Q: How does a nanobody hold a site that mixes greasy side chains with an acid, an amide and exposed backbone? The target is LldG, an L-lactate dehydrogenase complex protein from Streptomyces, possibly just one domain of it.

The target sequence: MPESCQDDVVNASEQVGELLGSLLGPREVYVRSGVGSVADLPSEIHALARTAQEEWAAHADERIPEPSPTEVADALQVVDVGSSASLLASLATESLVWSGVMLQDQIHARQVAEQIVSRLGNEATWMTNLKLAPGPLKEVASSPVTRHTFDGVIAGANGDVFAVLLQVGDD

The starting nanobody: QVQLQESGGGLVQPGGSLRLSCAASGTGSPLLLMGWYRQAPGKERELVASITYRGRANYAESVEGRFTISRDNVKNTLYLQMNSLKPEDTAMYYCRDVYSGSWGQGTQVTVSS

The predicted pose of the binder on its target:
């Protein structure tokens, strides 16, 4: 049986993963991609949150309960596709903890974000736990998706491929 | 599968009000995130407002302060109260269950003098 359509989805997932992988480096930034749909996003965010929390656990008092996948789903809201590249780039670069601190190069992050959003297409659903408002990300209200003091997530899916970027921090 | 049926659209003058309803059926599970979208002729479908099962609402900037999304989890029904309607609000309005990806068939809202 030909598997060309499934190969196309896997290849697209790998291309998105390579783009997201280029944003790794800062300790605060975590990424995840794969084959999946909007329905998978709360679970995929939860899994990524667990990775971040495990890497940070040696340095934290872990009294805050980890949000469940259902609680993650409740924390998320849909964001317009036209705003998604900007938010993705901002979460990859702007510290949620320290005002004015850039975690990595903004030009690179913006270019990568635009490519990811373009790859998923205009029919993708994008979601964040941030209450969108003008101004620095540090000053934006959020609903928690991790047990970290600060977290911000952006996630998108087009029915075949998903992409997630998570920033965490503790003060 | 989740089935969604919108109602409440119509023709209204600028400054008027309408209330849209969306009845959800075909599931016993809570619908964790629902939304209203709209599509004007020649434009792409855009998010208008969304609301989580626990009642956390989010609005497009163009409608904030004028529209109110709400839901009745007992009746499994989603609402959109639209006040101070403007001609640019003219569109087909769609109900969506975001996590399943299901759409209703839409209800037309026309704001014209």
């Amino acid at each position: 049986m030909p598997e060309s359509c499934q190969d196309d989805v896997v290849n697209a997932s790998e291309q998105v993963g390579e783009l997201l992988g280029s944003l790794l480096g800062p300790r605060e930034v975590y990424v995840r991609s794969g084959v999946g749909s909007v329905a998978d996003l709360p679970s995929e965010i939860h899994a990524l949150a667990r990775t971040a929390q495990e890497e940070w656990a040696a340095h934290a008092d872990e009294r805050i309960p980890e949000p469940s996948p259902t609680e993650v789903a409740d924390a998320l809201q849909v964001v317009d596709v036209g705003s998604s590249a900007s938010l993705l780039a901002s979460l990859a670069t702007e510290s949620l903890v320290w005002s004015g601190v850039m975690l990595q190069d903004q030009i690179h992050a913006r270019q990568v974000a635009e490519q990811i959003v373009s790859r998923l297409g205009n029919e993708a659903t994008w979601m964040t736990n941030l209450k969108l408002a003008p101004g620095p990300l540090k000053e934006v209200a959020s609903s928690p998706v991790t047990r970290h003091t600060f977290d911000g997530v952006i996630a998108g899916a087009n029915g075949d491929v998903f992409a997630v970027l998570l920033q965490v921090g503790d003060d | 599968q989740v089935q969604l049926q919108e109602s409440g659209g119509g023709l209204v003058q600028p400054g008027g009000s309408l209330r849209l309803s969306c009845a959800a059926s075909g599931t016993g599970s809570p619908l964790l995130l629902m939304g209203w979208y709209r599509q004007a002729p020649g434009k792409e479908r855009e998010l208008v407002a969304s609301i989580t099962y626990r009642g956390r609402a989010n609005y497009a900037e163009s409608v904030e302060g004028r529209f109110t999304i709400s839901r009745d989890n007992v009746k499994n029904t989603l609402y959109l109260q639209m006040n101070s309607l403007k001609p640019e609000d003219t569109a087909m309005y769609y109900c969506r269950d975001v996590y399943s990806g299901s759409w209703g068939q839409g209800t037309q809202v026309t704001v014209s003098s």

A: It has to cover the greasy parts while giving buried polar groups partners in place of water. Every structure and effect here comes from computer prediction, not measurement. Numbering runs sequentially along each chain, without an antibody scheme, and each step changes the running best.

Q: In the binder's CDR2, Arg54 forms a salt bridge with target Asp74, while Asn58 hydrogen-bonds to target Gln77 and the backbone of Val78. Do R54L and N58L together weaken or strengthen the grip?

A: They are predicted to weaken it, so the start remains the running best. No reliable pose emerges. Leucine side chains cannot make those polar bonds, a plausible cost, but the two changes cannot be judged separately.

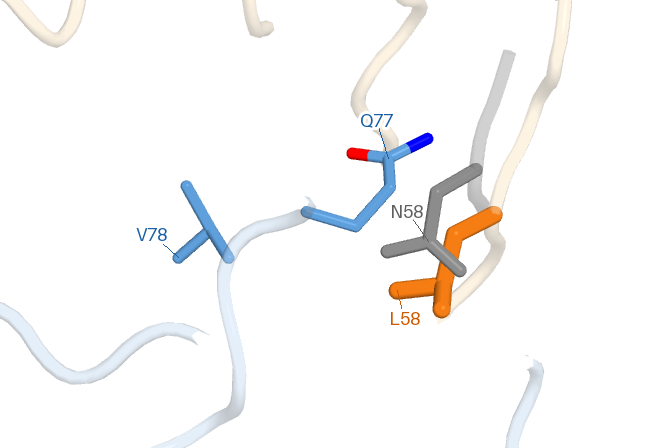
N58L beside target Gln77 and Val78, with the old side chain gray, the new one orange and target residues blue. Each close-up shows one of several predicted models, with close polar atoms joined by dashes; some don't hold up in repeat predictions, and the text doesn't count them.

Q: In CDR3, Val98 rests on target Val78. Tyr99 lies against target Val38, Ala39, Pro42, Ala73 and Met127, and hydrogen-bonds to the backbones of Ala39 and Ala73. Verdict on V98I with Y99M?

A: Beneficial, by prediction, and both are carried forward. Ile98 stays on Val78, and Met99 keeps the tyrosine's neighbours except Ala73. Binder Leu33 now reaches target Met127, while binder Arg96 loses its hydrogen bond to target Thr125. The pair may fit this nonpolar patch more closely, though neither earns the credit alone.

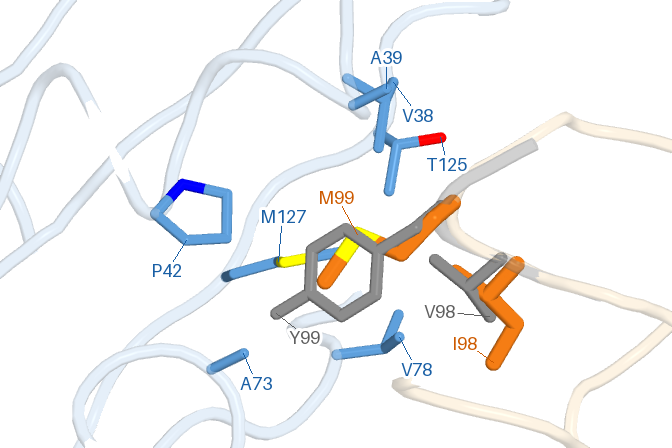
Y99M and V98I with target Val38, Ala39, Pro42, Ala73, Val78 and Met127.

Q: Arg56 in CDR2 now lies on target Ala75 and hydrogen-bonds to the backbone of Asp74, Ala75 and Leu76. Should I worry that R56E might wreck binding?

A: Yes, binding is predicted to worsen sharply, and the change is dropped. The model finds no convincing pose. Arginine can donate hydrogen bonds to several backbone carbonyls at once; glutamate cannot, and its charge probably repels Asp74.

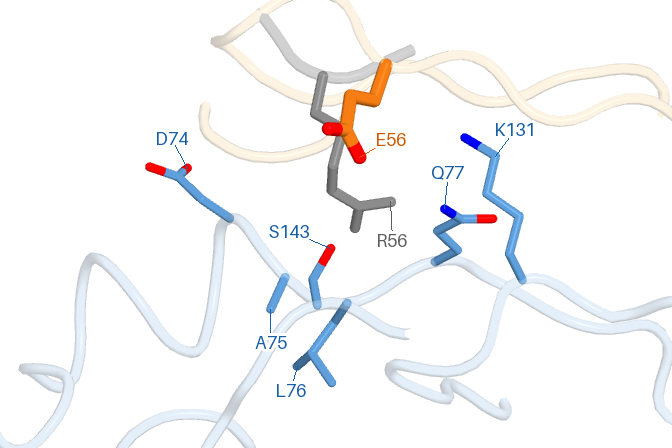
R56E near target Asp74, Ala75, Leu76 and Gln77.

Q: Leu32 in CDR1 sits against target Ala73, and Arg96 in CDR3 only grazes target Thr125. What is the expected affinity change for L32D with R96P?

A: A predicted decrease, so neither is kept. The pose becomes uncertain. Aspartate may put a charge on a nonpolar contact, or proline may distort the base of CDR3.

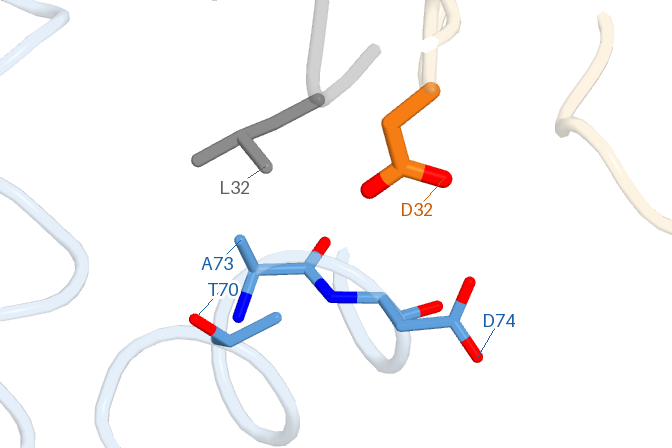
L32D near target Thr70, Ala73 and Asp74.

Q: Binder Met99 covers target Val38, Ala39, Pro42 and Met127. Is complex formation favoured or disfavoured by M99N?

A: Strongly disfavoured in the prediction, and methionine stays. There is no dependable pose. A short, polar amide probably cannot cover a greasy patch that both tyrosine and methionine reach.

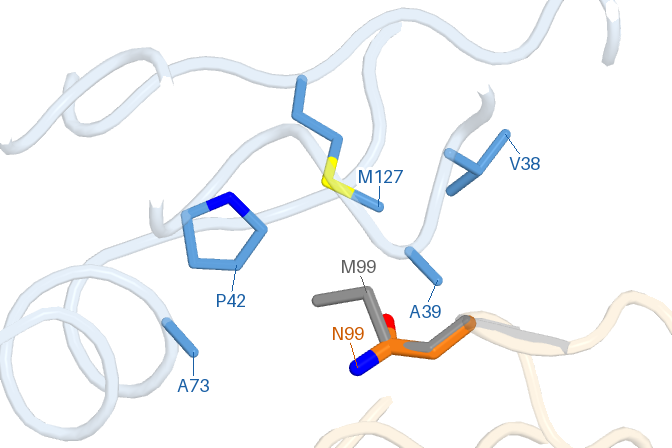
M99N laid onto the earlier design's pose, with target Val38, Ala39, Pro42, Ala73 and Met127.

Q: Binder Arg96 still just brushes target Thr125. Does R96H loosen or tighten the hold?

A: It is predicted to tighten it, and joins the running best. His96 makes no lasting contact with the target, so the contacts don't explain the gain. An indirect effect on the shape of CDR3 is possible.

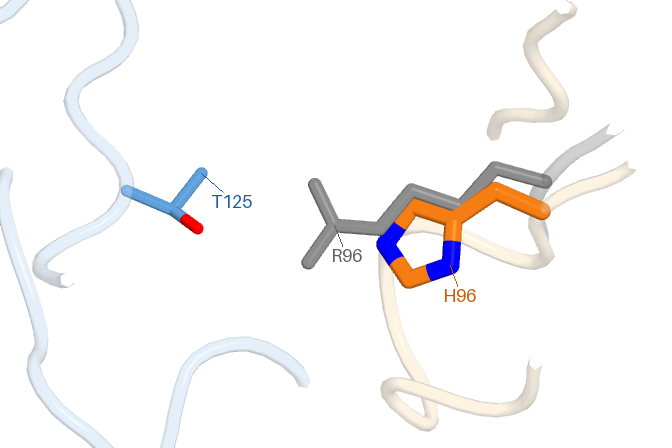
R96H beside target Thr125.

Q: Binder Arg54 now leans on target Asp74 and hydrogen-bonds to it through its own backbone. Verdict on R54G?

A: Highly beneficial, as modelled, and it is carried forward. Gly54 keeps the backbone bond and gives up the side-chain packing. The arginine's charge seems dispensable, and glycine may let the loop settle around Asp74 with less strain.

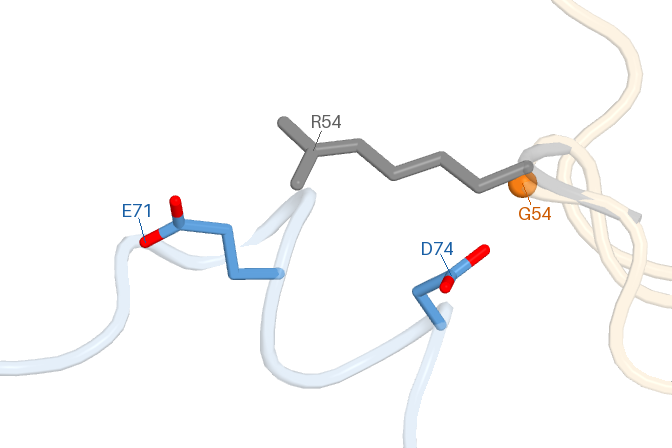
R54G near target Glu71 and Asp74.

Q: Binder Leu33 touches target Met127, and binder Asn58 lies against target Gln77 and hydrogen-bonds to it. Is L33V with N58K a danger to binding?

A: Yes, a large loss is predicted, and both are discarded. No trustworthy pose remains. Valine may fall short of Met127, and lysine may be too long to pair with Gln77; either could be responsible.

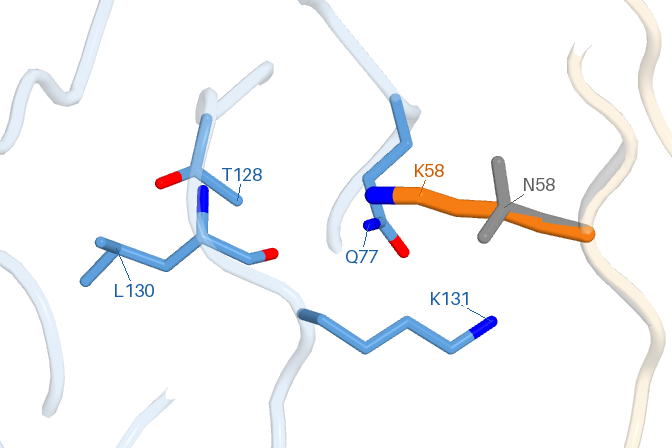
N58K laid onto the earlier design's pose, with target Gln77, Thr128, Leu130 and Lys131.

Q: Thr52 in CDR2 presses against target Asp74 and hydrogen-bonds to it. What should T52V do to affinity?

A: A large decrease is expected, so threonine stays. Val52 still touches Asp74, but the hydrogen bond is gone. Valine is nearly threonine's shape, with a methyl in place of the hydroxyl, which points to that hydroxyl as an important partner for the acid.

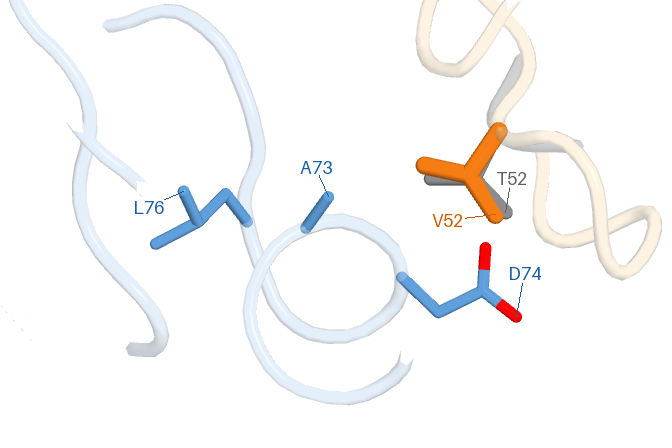
T52V with target Ala73, Asp74 and Leu76.

Q: Binder Leu33 rests on target Met127, while Tyr53 in CDR2 hardly reaches target Asp74. Do L33W and Y53F favour or disfavour the complex?

A: They heavily disfavour it in the model, and neither is kept. The binder has no well-defined placement. Tryptophan may crowd the space around Met127, although losing the tyrosine hydroxyl could also matter.

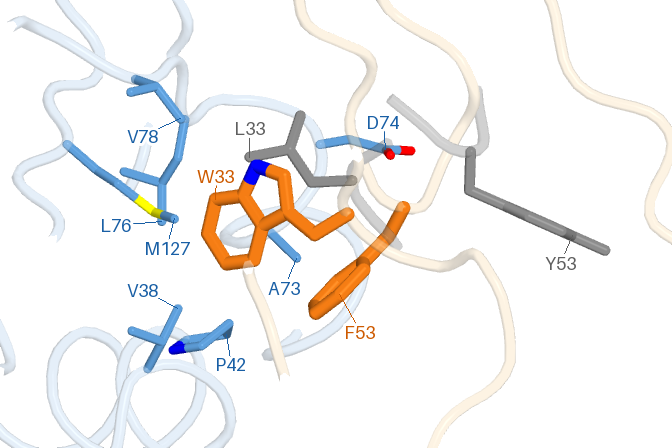
L33W and Y53F with target Val38, Pro42, Ala73, Asp74, Val78 and Met127.

Q: Binder Leu32 contacts target Ala73. Does L32I weaken or strengthen the grip?

A: It weakens the predicted grip greatly, so leucine remains. No credible pose is found. The two are equally large and similarly greasy, so shape is the likely cause: isoleucine branches next to the backbone, which may disturb CDR1.

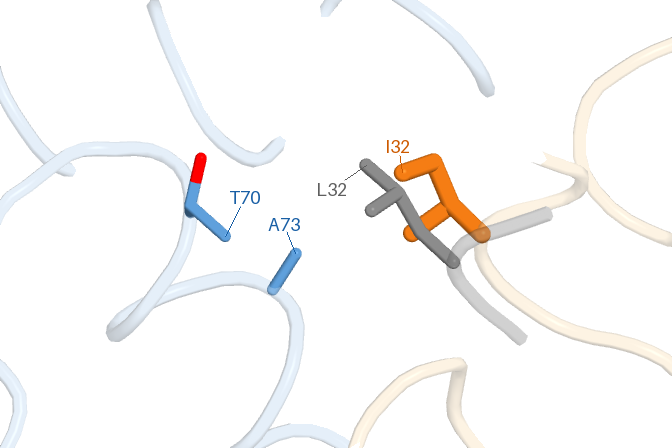
L32I near target Thr70 and Ala73.

Q: Binder Gly54 hydrogen-bonds through its backbone to target Asp74. Verdict on G54V?

A: Detrimental, by prediction, and glycine stays. Val54 touches Asp74 but loses the backbone bond. Arginine holds that bond and also trails glycine, so the loop probably benefits from having no side chain here, beyond the bond itself.

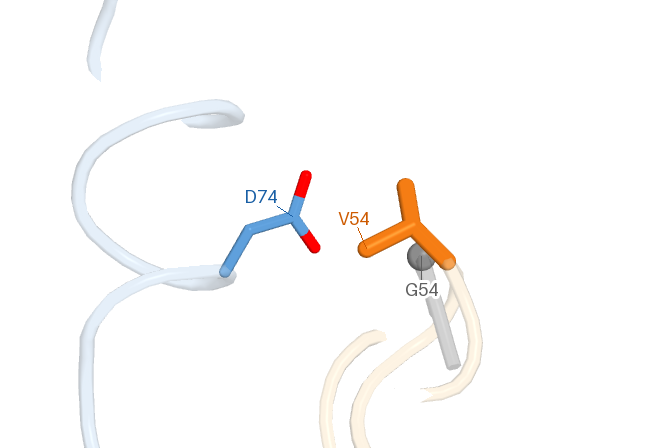
G54V beside target Asp74.

Q: Binder Ile98 sits on target Val78. I'm worried I98Q might wreck binding. Should I be?

A: Yes, predicted binding falls steeply, and isoleucine is retained. The model cannot settle on a pose. Valine and isoleucine both offer Val78 a hydrocarbon surface, whereas glutamine would probably bury an amide with no partner.

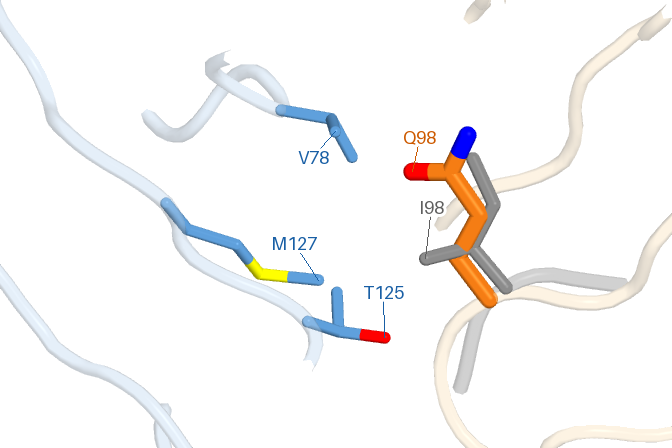
I98Q with target Val78, Thr125 and Met127.

Q: Binder Leu33 lies against target Met127. What affinity change is expected from L33S?

A: A large predicted decrease, and the change is set aside. The pose is again unreliable. This step isolates position 33 and suggests that a small polar residue leaves Met127 poorly covered. The earlier valine and tryptophan results fit a preference for leucine's size, though each came with another change.

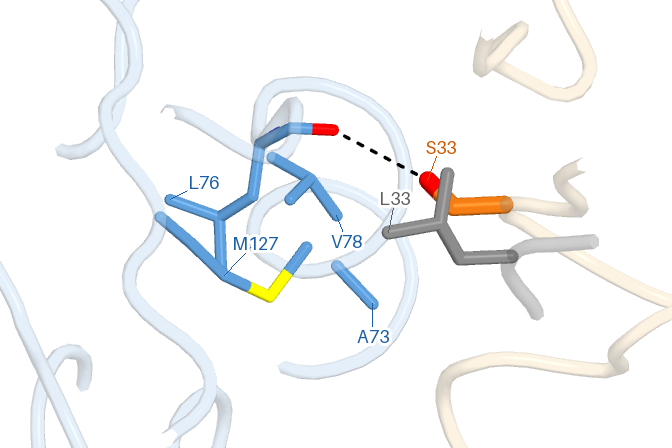
L33S with target Ala73, Leu76, Val78 and Met127.

Q: Binder Leu32 touches target Ala73. Binder Met99 covers target Val38, Ala39, Pro42 and Met127, and now shows a backbone-to-backbone hydrogen bond with Ala39. Is complex formation helped or hindered by L32Y with M99L?

A: Greatly hindered, the prediction says, so the running best stands. No clear pose results. Tyrosine may be too bulky beside Ala73, or branched leucine may lack methionine's reach; the pair leaves that open.

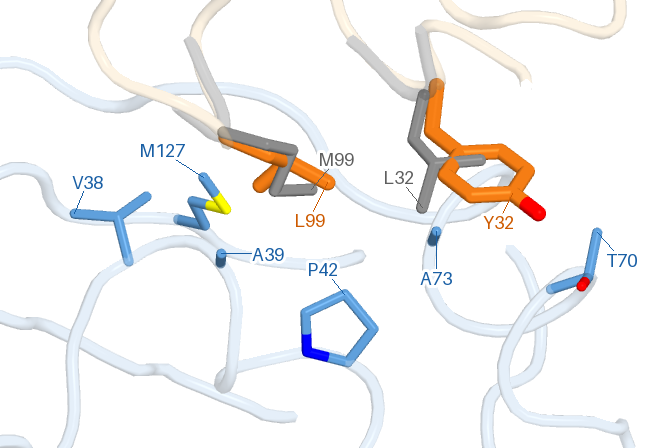
M99L and L32Y with target Val38, Ala39, Pro42, Thr70, Ala73 and Met127.

Q: Binder Thr52 has its hydrogen bond and close contact with target Asp74. Does T52I make the grip weaker or stronger?

A: Much weaker, as computed, and it is not kept. The binder cannot be placed with confidence. Like valine, isoleucine has no hydroxyl to offer the acid, and its extra carbon may add crowding.

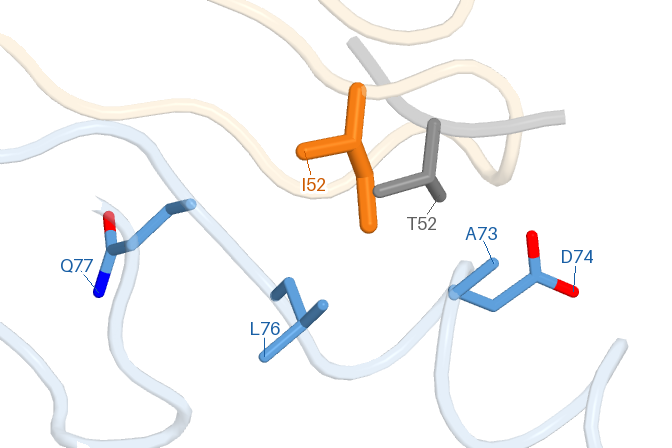
T52I with target Ala73, Asp74, Leu76 and Gln77.

Q: Gly55 in CDR2 has no persistent contact with the target. Verdict on G55Y?

A: About neutral in the prediction, so the running best keeps glycine. Tyr55 finds no steady partner either. Its ring probably points into solvent, where it neither helps nor obstructs.

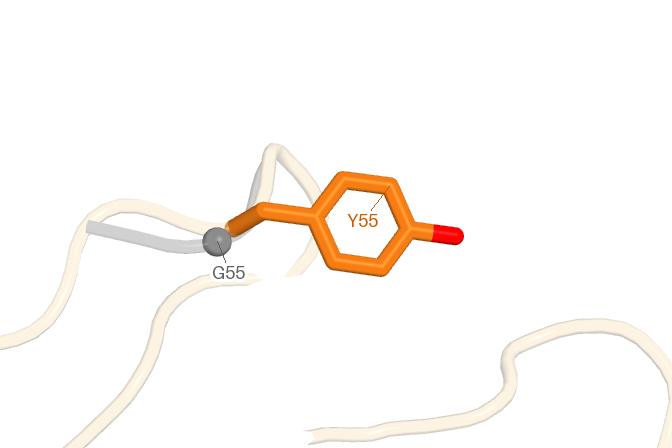
G55Y, with no target residue close enough to be drawn.

Q: Binder Asn58 rests against target Gln77 and hydrogen-bonds to it. Should N58G worry me?

A: Yes, binding is predicted to suffer badly, and asparagine stays. Gly58 has no stable contact with the target. The amide pairing with Gln77 therefore seems important, which also fits the losses in the paired changes that put leucine or lysine here.

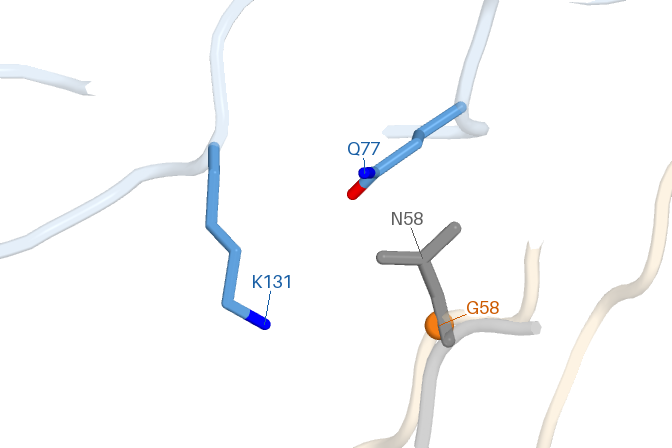
N58G near target Gln77 and Lys131.

Q: Which design is best overall?

A: The one carrying R54G, R96H, V98I and Y99M. Its predicted binding is far better than the start's, though the modelled interface is only moderately confident.

Its sequence: QVQLQESGGGLVQPGGSLRLSCAASGTGSPLLLMGWYRQAPGKERELVASITYGGRANYAESVEGRFTISRDNVKNTLYLQMNSLKPEDTAMYYCHDIMSGSWGQGTQVTVSS

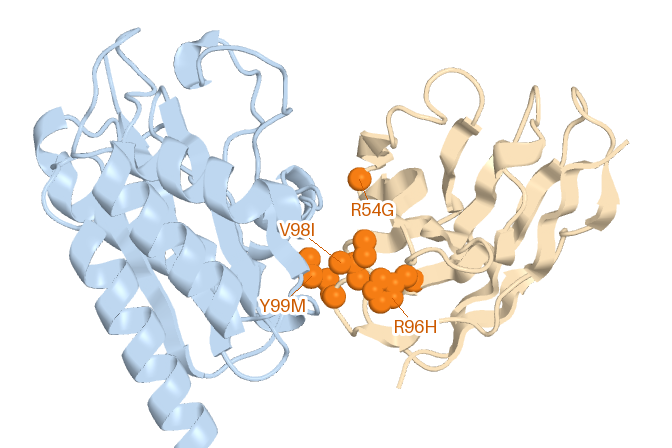
The whole final complex, with the target pale blue, the binder pale orange and the side chains that differ from the start as orange spheres.

Q: What does this target want from a binder?

A: The predictions favour precise polar partners from CDR2 along the target's Asp74 to Gln77 stretch. That means a threonine hydroxyl at 52 and a glycine backbone at 54 for Asp74, arginine at 56 for the exposed backbone, and asparagine at 58 for Gln77.

Beside that, they favour well-fitted nonpolar side chains: binder Leu32 on target Ala73, Leu33 on Met127, Ile98 on Val78, and Met99 across Val38, Ala39, Pro42 and Met127. Framework Leu47 also touches target Val78 but is untested. Histidine is preferred to arginine at binder position 96 without steady contact, and position 55 tolerates tyrosine.

They argue against an acid at 56, a hydrocarbon side chain at 52, losing the amide at 58, and polar replacements at 33, 98 or 99. Greasiness alone is not enough either, since even isoleucine in place of Leu32 carries a large predicted cost.